# Changing a helical minibinder against an MpsC domain protein

The target, a Na+-translocating membrane potential-generating system MpsC domain-containing protein from Bacillota: MKHEIKRISKILDELITFCFLHGTNNMNISLENHEDYFKIHLESDNIDCNDVRVQQLKELLNYPRQSEVEEYYWELAGECDSDTELTLVGMMVDKAEVNFDGTSLSITLYRNK

The starting binder, 71 residues long: GPEEVYRLADEISEVFKSNGDPVEKFKKFLELMPELIAALKAELNEEAVKEKVRAKLKEGREANRQAQAQQ

Predicted starting complex, target first:
């Protein structure tokens, strides 16, 4: 549990940083702690995004999670400042839903326990 | 030996610093990390080697973040 809390906190840090660096002035984040997984939902208005970025996020955030890579990377670099491309988040989540309607970005992340 | 570990850590750091498609950078990173892990496990003093690896990876991440924030 303690390690999971820090990892969830880091995922949030990455999401917040990403959204502010891409121009948002308003975001809503919800966290759900379920029996078998964590669900993180973000909505961000007036964000600088496009269809290419959406496809990149979908591919990166849905790449198969490798637990040993995540564990070693967390130990070696988990305290680094956030990156601007959500690369660290891609290693730490199992599935993502990404939607963009031209002005608002929605990201839902699932991390299995 | 530790030279191979440091070479791999430098290579990963260069991936973070590189310009390009974020997805291709992520894939390259995931290709290199298993090699780094295997090299780390072969070291007699893994923890001492990890400290230097940590510094190299943090340097690459910091440089990438600064470069992107300036653009």
């Amino acid at each position: 549990m303690k390690h999971e809390i820090k990892r969830i906190s880091k995922i949030l840090d990455e999401l917040i940083t990403f959204c502010f660096l891409h121009g948002t002035n308003n975001m809503n984040i919800s966290l759900e702690n379920h029996e078998d997984y964590f669900k993180i939902h973000l909505e961000s208005d007036n964000i600088d995004c496009n269809d290419v970025r959406v496809q990149q996020l979908k591919e990166l955030l849905n790449y198969p999670r490798q637990s040993e890579v995540e564990e070693y990377y967390w130990e070696l670099a988990g305290e680094c400042d956030s990156d601007t491309e959500l690369t660290l988040v891609g290693m730490m989540v199992d599935k993502a839903e990404v939607n963009f309607d031209g002005t608002s970005l929605s990201i839902t992340l699932y991390r299995n326990k | 030996g530790p030279e191979e570990v440091y070479r791999l850590a430098d290579e990963i750091s260069e991936v973070f610093k590189s310009n390009g498609d974020p997805v291709e950078k992520f894939k390259k990173f995931l290709e290199l990390m298993p090699e780094l892990i295997a090299a780390l496990k072969a070291e007699l003093n893994e923890e001492a080697v990890k400290e230097k690896v940590r510094a190299k990876l943090k340097e690459g991440r910091e440089a990438n973040r600064q470069a992107q924030a300036q653009q």

The binder's second helix lies across a largely hydrophobic surface formed by target L60, Y63, V69, Y72, Y73 and M91. Its third helix passes target E75 and L76 and reaches an acidic loop spanning target residues 80–85, while its first helix contributes F16. All structures and binding effects here are predicted by computation, not measured in a laboratory.

Each mutant is made from, and compared with, the parent sequence, meaning the best binder so far.

## D21→T + F26→I + K27→T + R65→Y

What do these four changes do together? Predicted binding is weaker.

Binder F26 touches target L60, Y63, T87, G90 and M91, whereas isoleucine reaches only Y63 and L88. Binder T27 hydrogen-bonds to target Y63 but gives up the salt bridge to E59. Either loss may matter, though neither is tested alone.

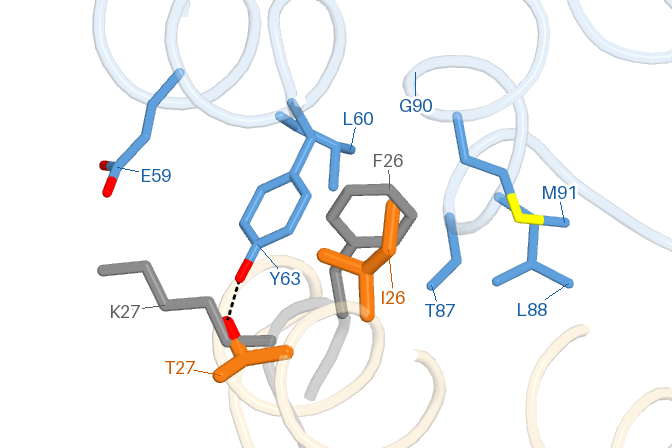
F26→I and K27→T near target E59, Y63 and M91, with old side chains gray, new ones orange and target residues blue. Each close-up shows one of several predicted models, with close polar atoms joined by dashes; the discussion ignores those that don't recur across predictions.

## K50→G + R54→Y

How does replacing two basic residues on the third helix play out? Predicted affinity decreases sharply.

In the parent sequence, K50 forms a salt bridge with target E75, R54 hydrogen-bonds to that residue's backbone, and both rest against target L76. The mutant cannot be placed reliably, so losing these interactions is only a plausible explanation.

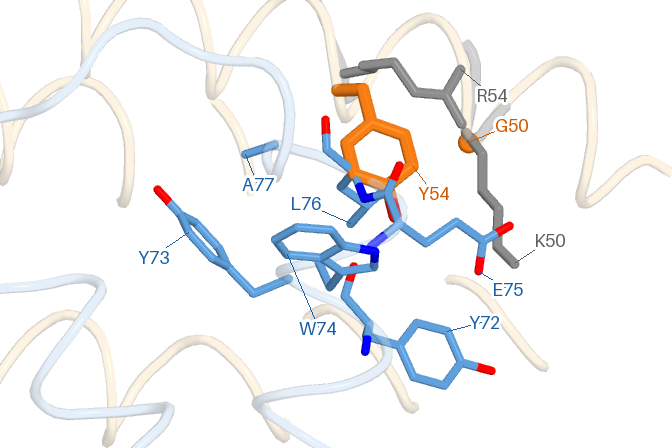
K50→G and R54→Y overlaid on the parent's pose, beside target Y72, E75 and L76.

## L40→V + E46→S

What happens when both side chains get shorter? The mutant has weaker predicted binding.

Binder V40 still touches target Y72, but S46 lacks the glutamate's hydrogen bond to it. Binder N45 supplies a replacement, while binder K50 stops packing against target Y72 and E75, suggesting a looser fit.

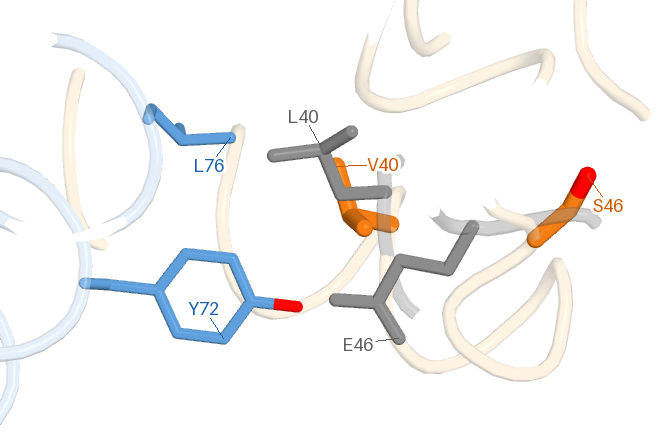
L40→V and E46→S beside target Y72 and L76.

## R61→M

Does it matter whether position 61 is arginine or methionine? Predicted affinity is essentially unchanged, so the parent sequence stays.

Arginine forms salt bridges with target E14 and D83 but also sits near the target's positive K10. Methionine instead nestles against target Y73, A77 and C80. Nonpolar packing appears to make up for the lost polar interactions.

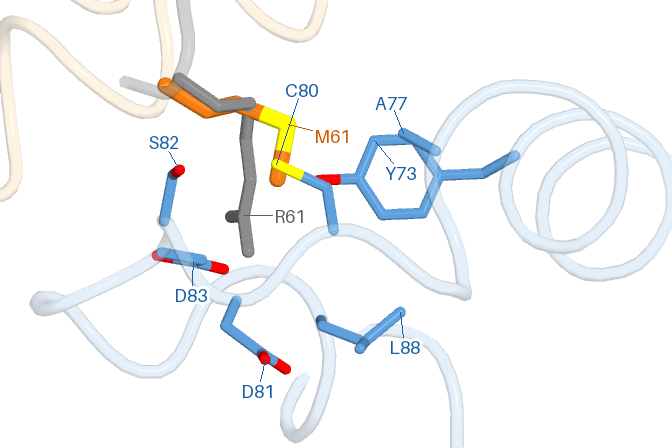
R61→M among target Y73, A77, C80 and D83.

## F29→Y + E62→Y

What is the effect of two new tyrosines? Predicted binding weakens.

Binder residue 29 keeps its contacts with target Y73 and M91, and residue 62 has no lasting partner before or after. Binder K50 slips off target Y72, but the contacts offer no clear explanation.

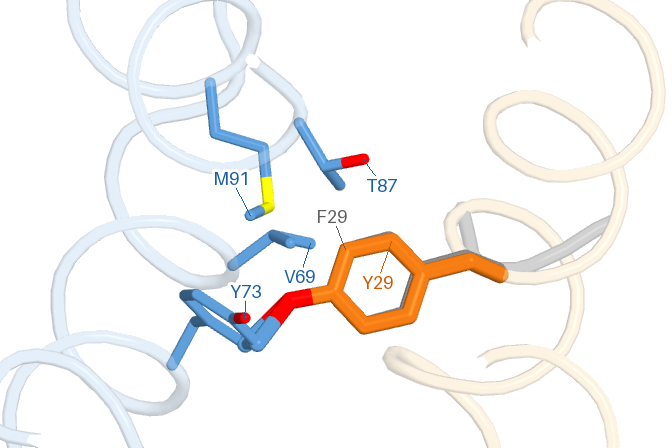
F29→Y near target V69, Y73 and M91.

## K27→Y + P34→V + R54→H + E62→R

How does this set, spread over two helices, fare? Predicted affinity decreases.

Binder Y27 trades a salt bridge with target E59 for a hydrogen bond, and V34 loses proline's contact with target V69. Binder H54 bonds to the target backbone at L76 rather than E75. The lost charge pairing may contribute, but its share is unknown.

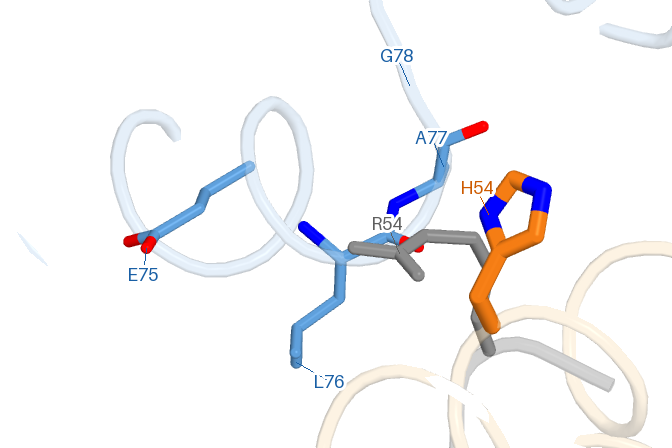
R54→H beside target E75, L76 and A77.

## M33→F + K50→H + R54→N + K58→W

What comes of introducing three rings and an amide? Predicted binding is much weaker.

No dependable pose emerges. The parent's M33 fits among target V69, Y72 and Y73, where a rigid ring might be awkward. Removing three positive side chains near target E75 and the acidic loop could also be costly.

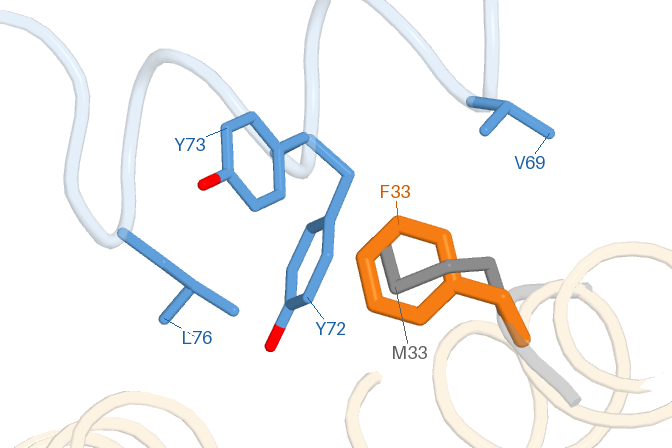
M33→F with target V69, Y72 and Y73.

## L30→I + R61→M

What if methionine 61 comes with isoleucine 30? Predicted binding stays about level, and neither change is kept.

Binder I30 retains leucine's contact with target Y63 and adds M91. Binder M61 again exchanges salt bridges for packing, here against target A77 and C80. Gains and losses seem to balance.

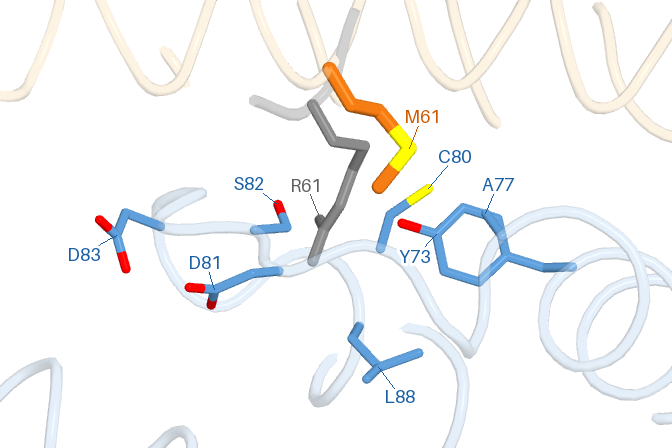
R61→M near target A77, C80 and D83.

## F16→Y + L30→S + V53→K + E62→M

Where do these changes across all three helices lead? Predicted affinity decreases greatly.

In the parent sequence, F16, L30 and V53 meet target Y73, Y63 and L76, respectively. All three binder positions become more polar, which probably suits those partners poorly, although the mutant's placement is too uncertain to confirm this.

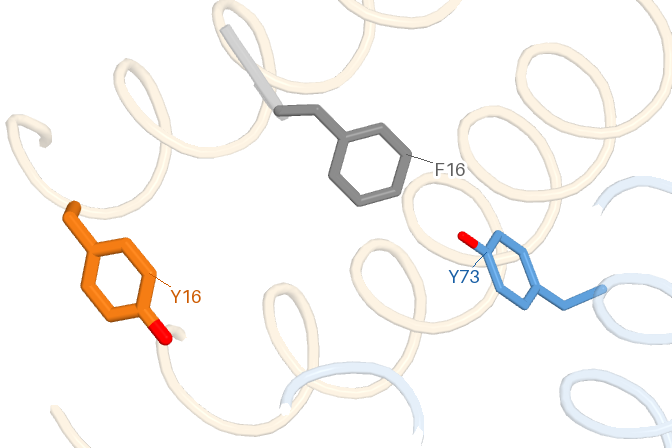
F16→Y superimposed on the parent's pose, next to target Y73.

## F26→L + L30→I + R61→M + A69→L

What happens when two new leucines join the changes at 30 and 61? Predicted binding is stronger, and this mutant becomes the parent sequence.

The binder shifts. Its L26 keeps most of phenylalanine's partners, exchanging target T87 for L88. Binder I30 extends to target Q66, V69 and M91, binder M61 meets target Y73 and E85, and binder L69 finds target L21. Since L30→I + R61→M made little difference, the gain probably involves one or both leucines, perhaps in concert with that pair.

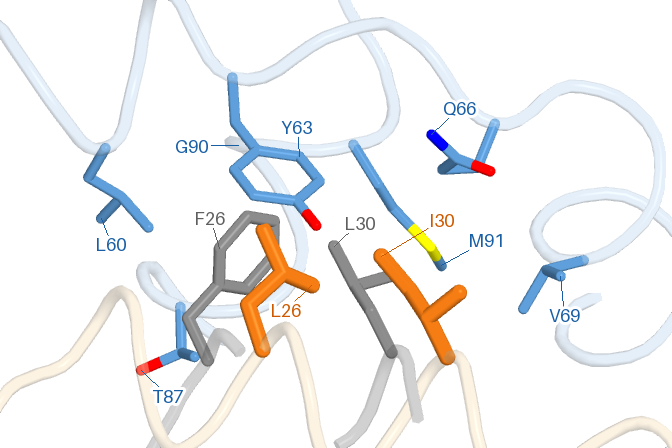
F26→L and L30→I against target L60, Y63, V69 and M91.

## A55→P + Q68→E

How does the third helix respond to a proline and a glutamate? Predicted affinity increases, and both changes carry forward.

Binder Q68 only grazes target E85. The glutamate hydrogen-bonds to the backbone of target L86 and T87 and to the T87 side chain. Carboxylates are good hydrogen-bond acceptors, which may outweigh repulsion from target E14 and E85. Binder P55 makes no lasting contact, but an effect on helix shape cannot be excluded.

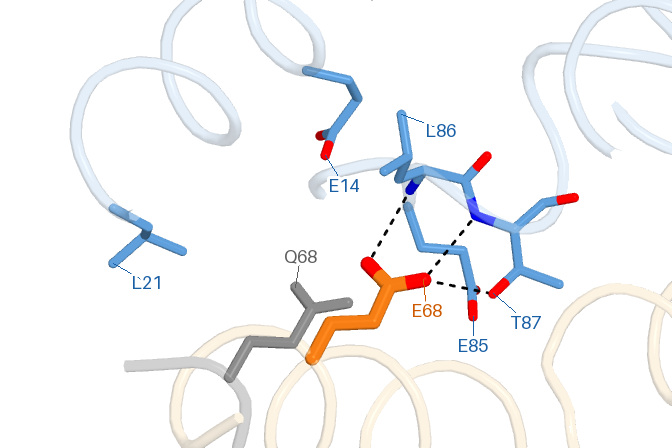
Q68→E beside target E14, E85, L86 and T87.

## P22→M

What does methionine do at the start of the second helix? Predicted binding strengthens, so M22 joins the parent sequence.

Proline touches only target L60, while methionine also reaches target Q56, L86 and T87. Its long, flexible side chain likely fills space that proline leaves open.

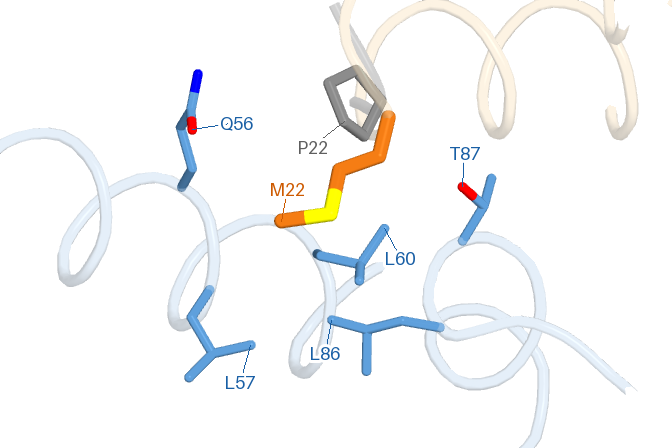
P22→M among target Q56, L60, L86 and T87.

## L36→V

How does trimming leucine 36 to valine turn out? Predicted affinity hardly moves, and the leucine stays.

Leucine just brushes target L76, and valine has no persistent contact. The position appears peripheral to the interface.

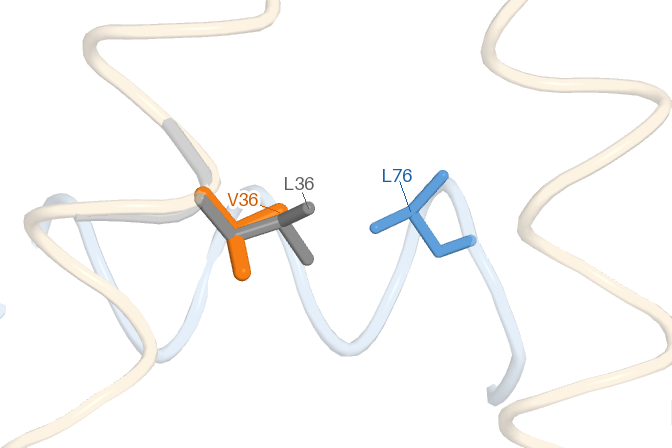
L36→V near target L76.

## K25→Y

What follows when lysine 25 becomes aromatic? Predicted binding is far weaker.

Tyrosine presses against target T87, which lysine scarcely reaches. Meanwhile, binder M22 loses target L86 and T87, and binder M61 loses target E85. The ring may gain its contact by displacing more useful ones.

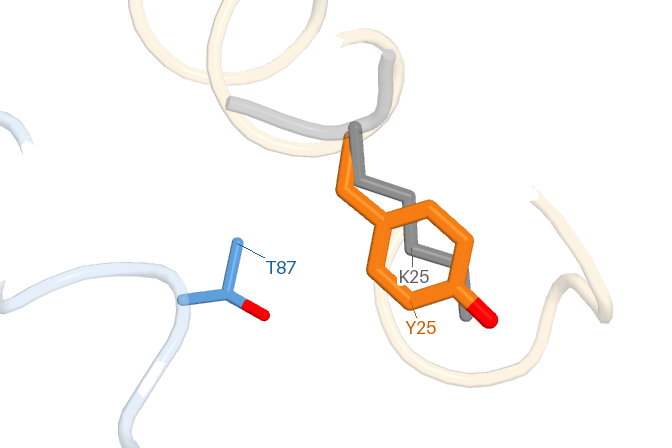
K25→Y next to target T87.

## F16→P

What does proline do at position 16? Predicted affinity decreases steeply.

In the current parent sequence, F16 lies against target L88. Proline loses that contact, and binder M22 parts from target T87. Lacking a backbone amide hydrogen, proline may also disturb the first helix.

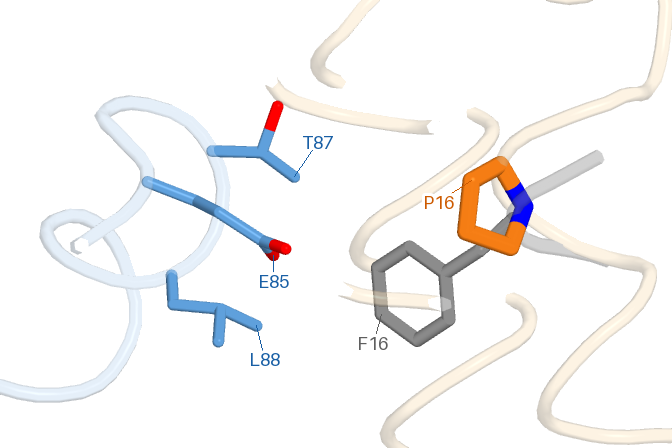
F16→P near target E85, T87 and L88.

## F16→H

And histidine at the same position? Predicted binding is again much weaker.

Histidine hydrogen-bonds to target Y73 but does not pack against target L88. Both lone replacements of F16 lose that packing, suggesting that a large hydrophobic side chain matters here.

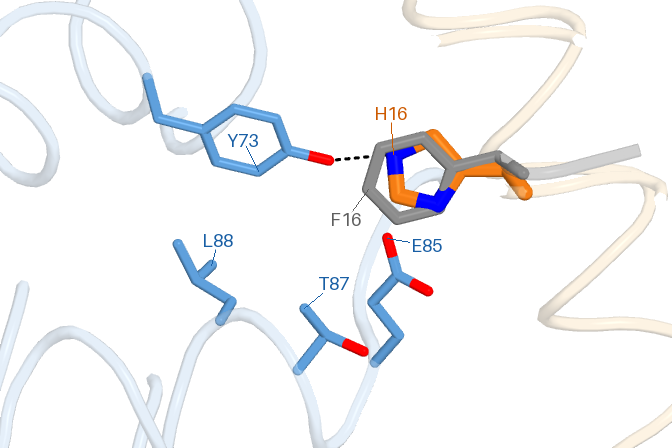
F16→H with target Y73, T87 and L88.

## L26→K + K41→I + K50→A + N64→W

How does this redistribution of charge and bulk fare? There is a large decrease in predicted affinity.

With no trustworthy pose, only the parent's contacts offer clues. The changes put a charge where binder L26 meets target L60 and M91, and remove the lysines paired with target E68 and E75. They also replace binder N64, which hydrogen-bonds to target E85 and T87. Any of these could contribute.

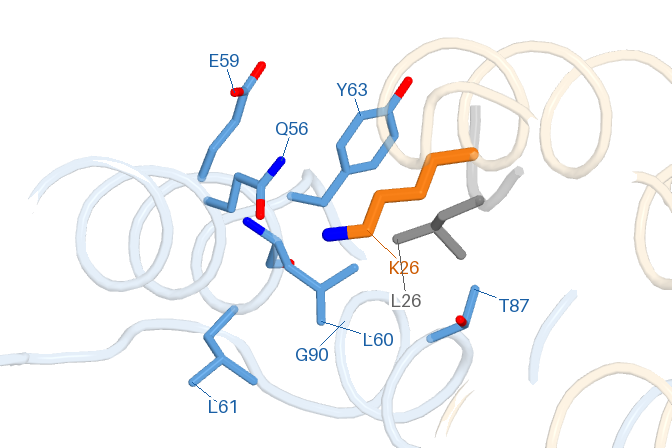
L26→K mapped onto the parent's pose, near target L60, Y63 and G90.

## E3→A + E46→P + K58→L + E68→Q

What happens when glutamine returns to position 68 alongside three other changes? Predicted binding weakens greatly.

Binder Q68 merely skims target E85 and T87, without glutamate's hydrogen bonds. Binder P46 loses the bond to target Y72, L58 moves from target C80 to A77 and D81, and position 3 stays out of contact. This fits a role for binder E68 without isolating it.

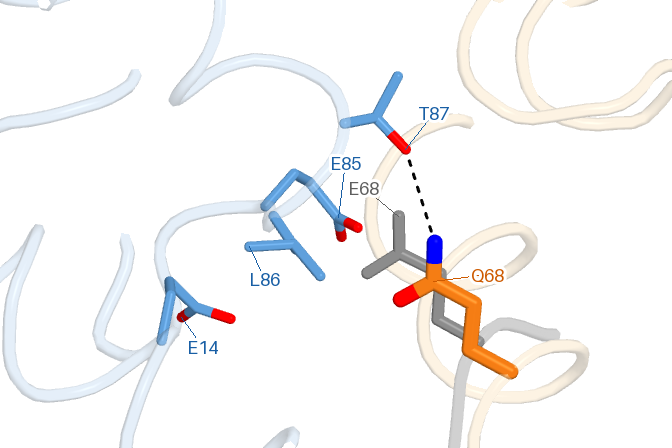
E68→Q beside target E85, L86 and T87.

## E46→M + E68→F

What if these two glutamates become hydrophobic? Predicted affinity decreases.

Binder F68 packs broadly against target F18, Q56, L60, L86 and T87, but glutamate's hydrogen bonds vanish and binder M22 loses target Q56, L86 and T87. The ring may compete with M22 for space. Binder M46 also gives up the hydrogen bond to target Y72.

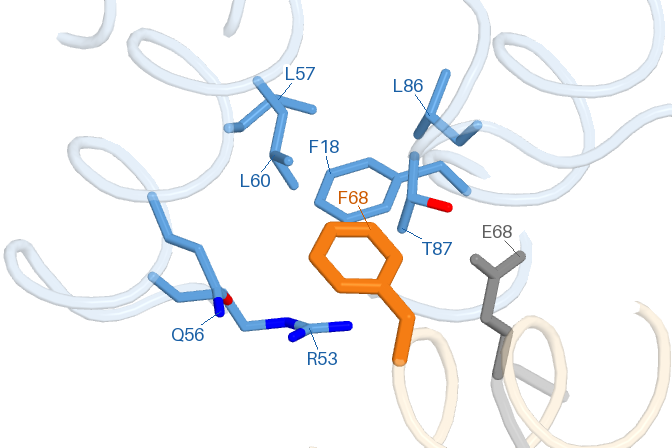
E68→F among target F18, Q56, L60, L86 and T87.

## The final design

The best design is the parent sequence established by P22→M. It carries P22→M + F26→L + L30→I + A55→P + R61→M + Q68→E + A69→L. Its predicted binding is far stronger than the starting binder's, and its interface is modelled with confidence.

Its sequence: GPEEVYRLADEISEVFKSNGDMVEKLKKFIELMPELIAALKAELNEEAVKEKVRPKLKEGMEANRQAELQQ

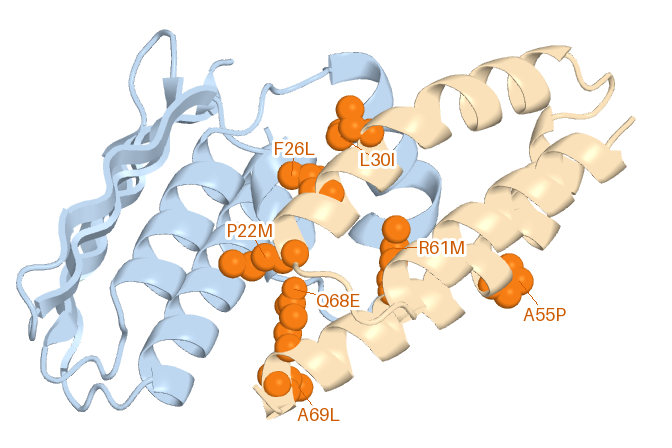
The final complex, with the target pale blue, the binder pale orange and side chains that differ from the start shown as orange spheres.

## What this target wants from a binder

The predictions favor hydrophobic side chains at binder positions 16, 22, 26, 29, 30 and 33, covering target L60, Y63, V69, L88 and M91. Single changes give the clearest support to phenylalanine at 16 and methionine at 22. Leucine at 26 and isoleucine at 30 accompany a predicted gain only as part of a group.

Around that core, the favored design keeps polar partners. Binder K41 and K50 pair with target E68 and E75, binder E46 bonds to target Y72, and binder R54 holds the target backbone at E75 and L76. Binder N64 and E68 hydrogen-bond along target residues 85–87. The evidence for these comes from combined changes, so their individual worth is less certain. Binder position 61 accepts arginine or methionine in the starting design, and position 36 tolerates valine in the final one.

The predictions argue against proline or histidine at binder position 16 and tyrosine at 25. More tentatively, they disfavor putting charge into the hydrophobic core, stripping the basic residues that face target E75, and adding bulk that displaces a neighbor's contacts.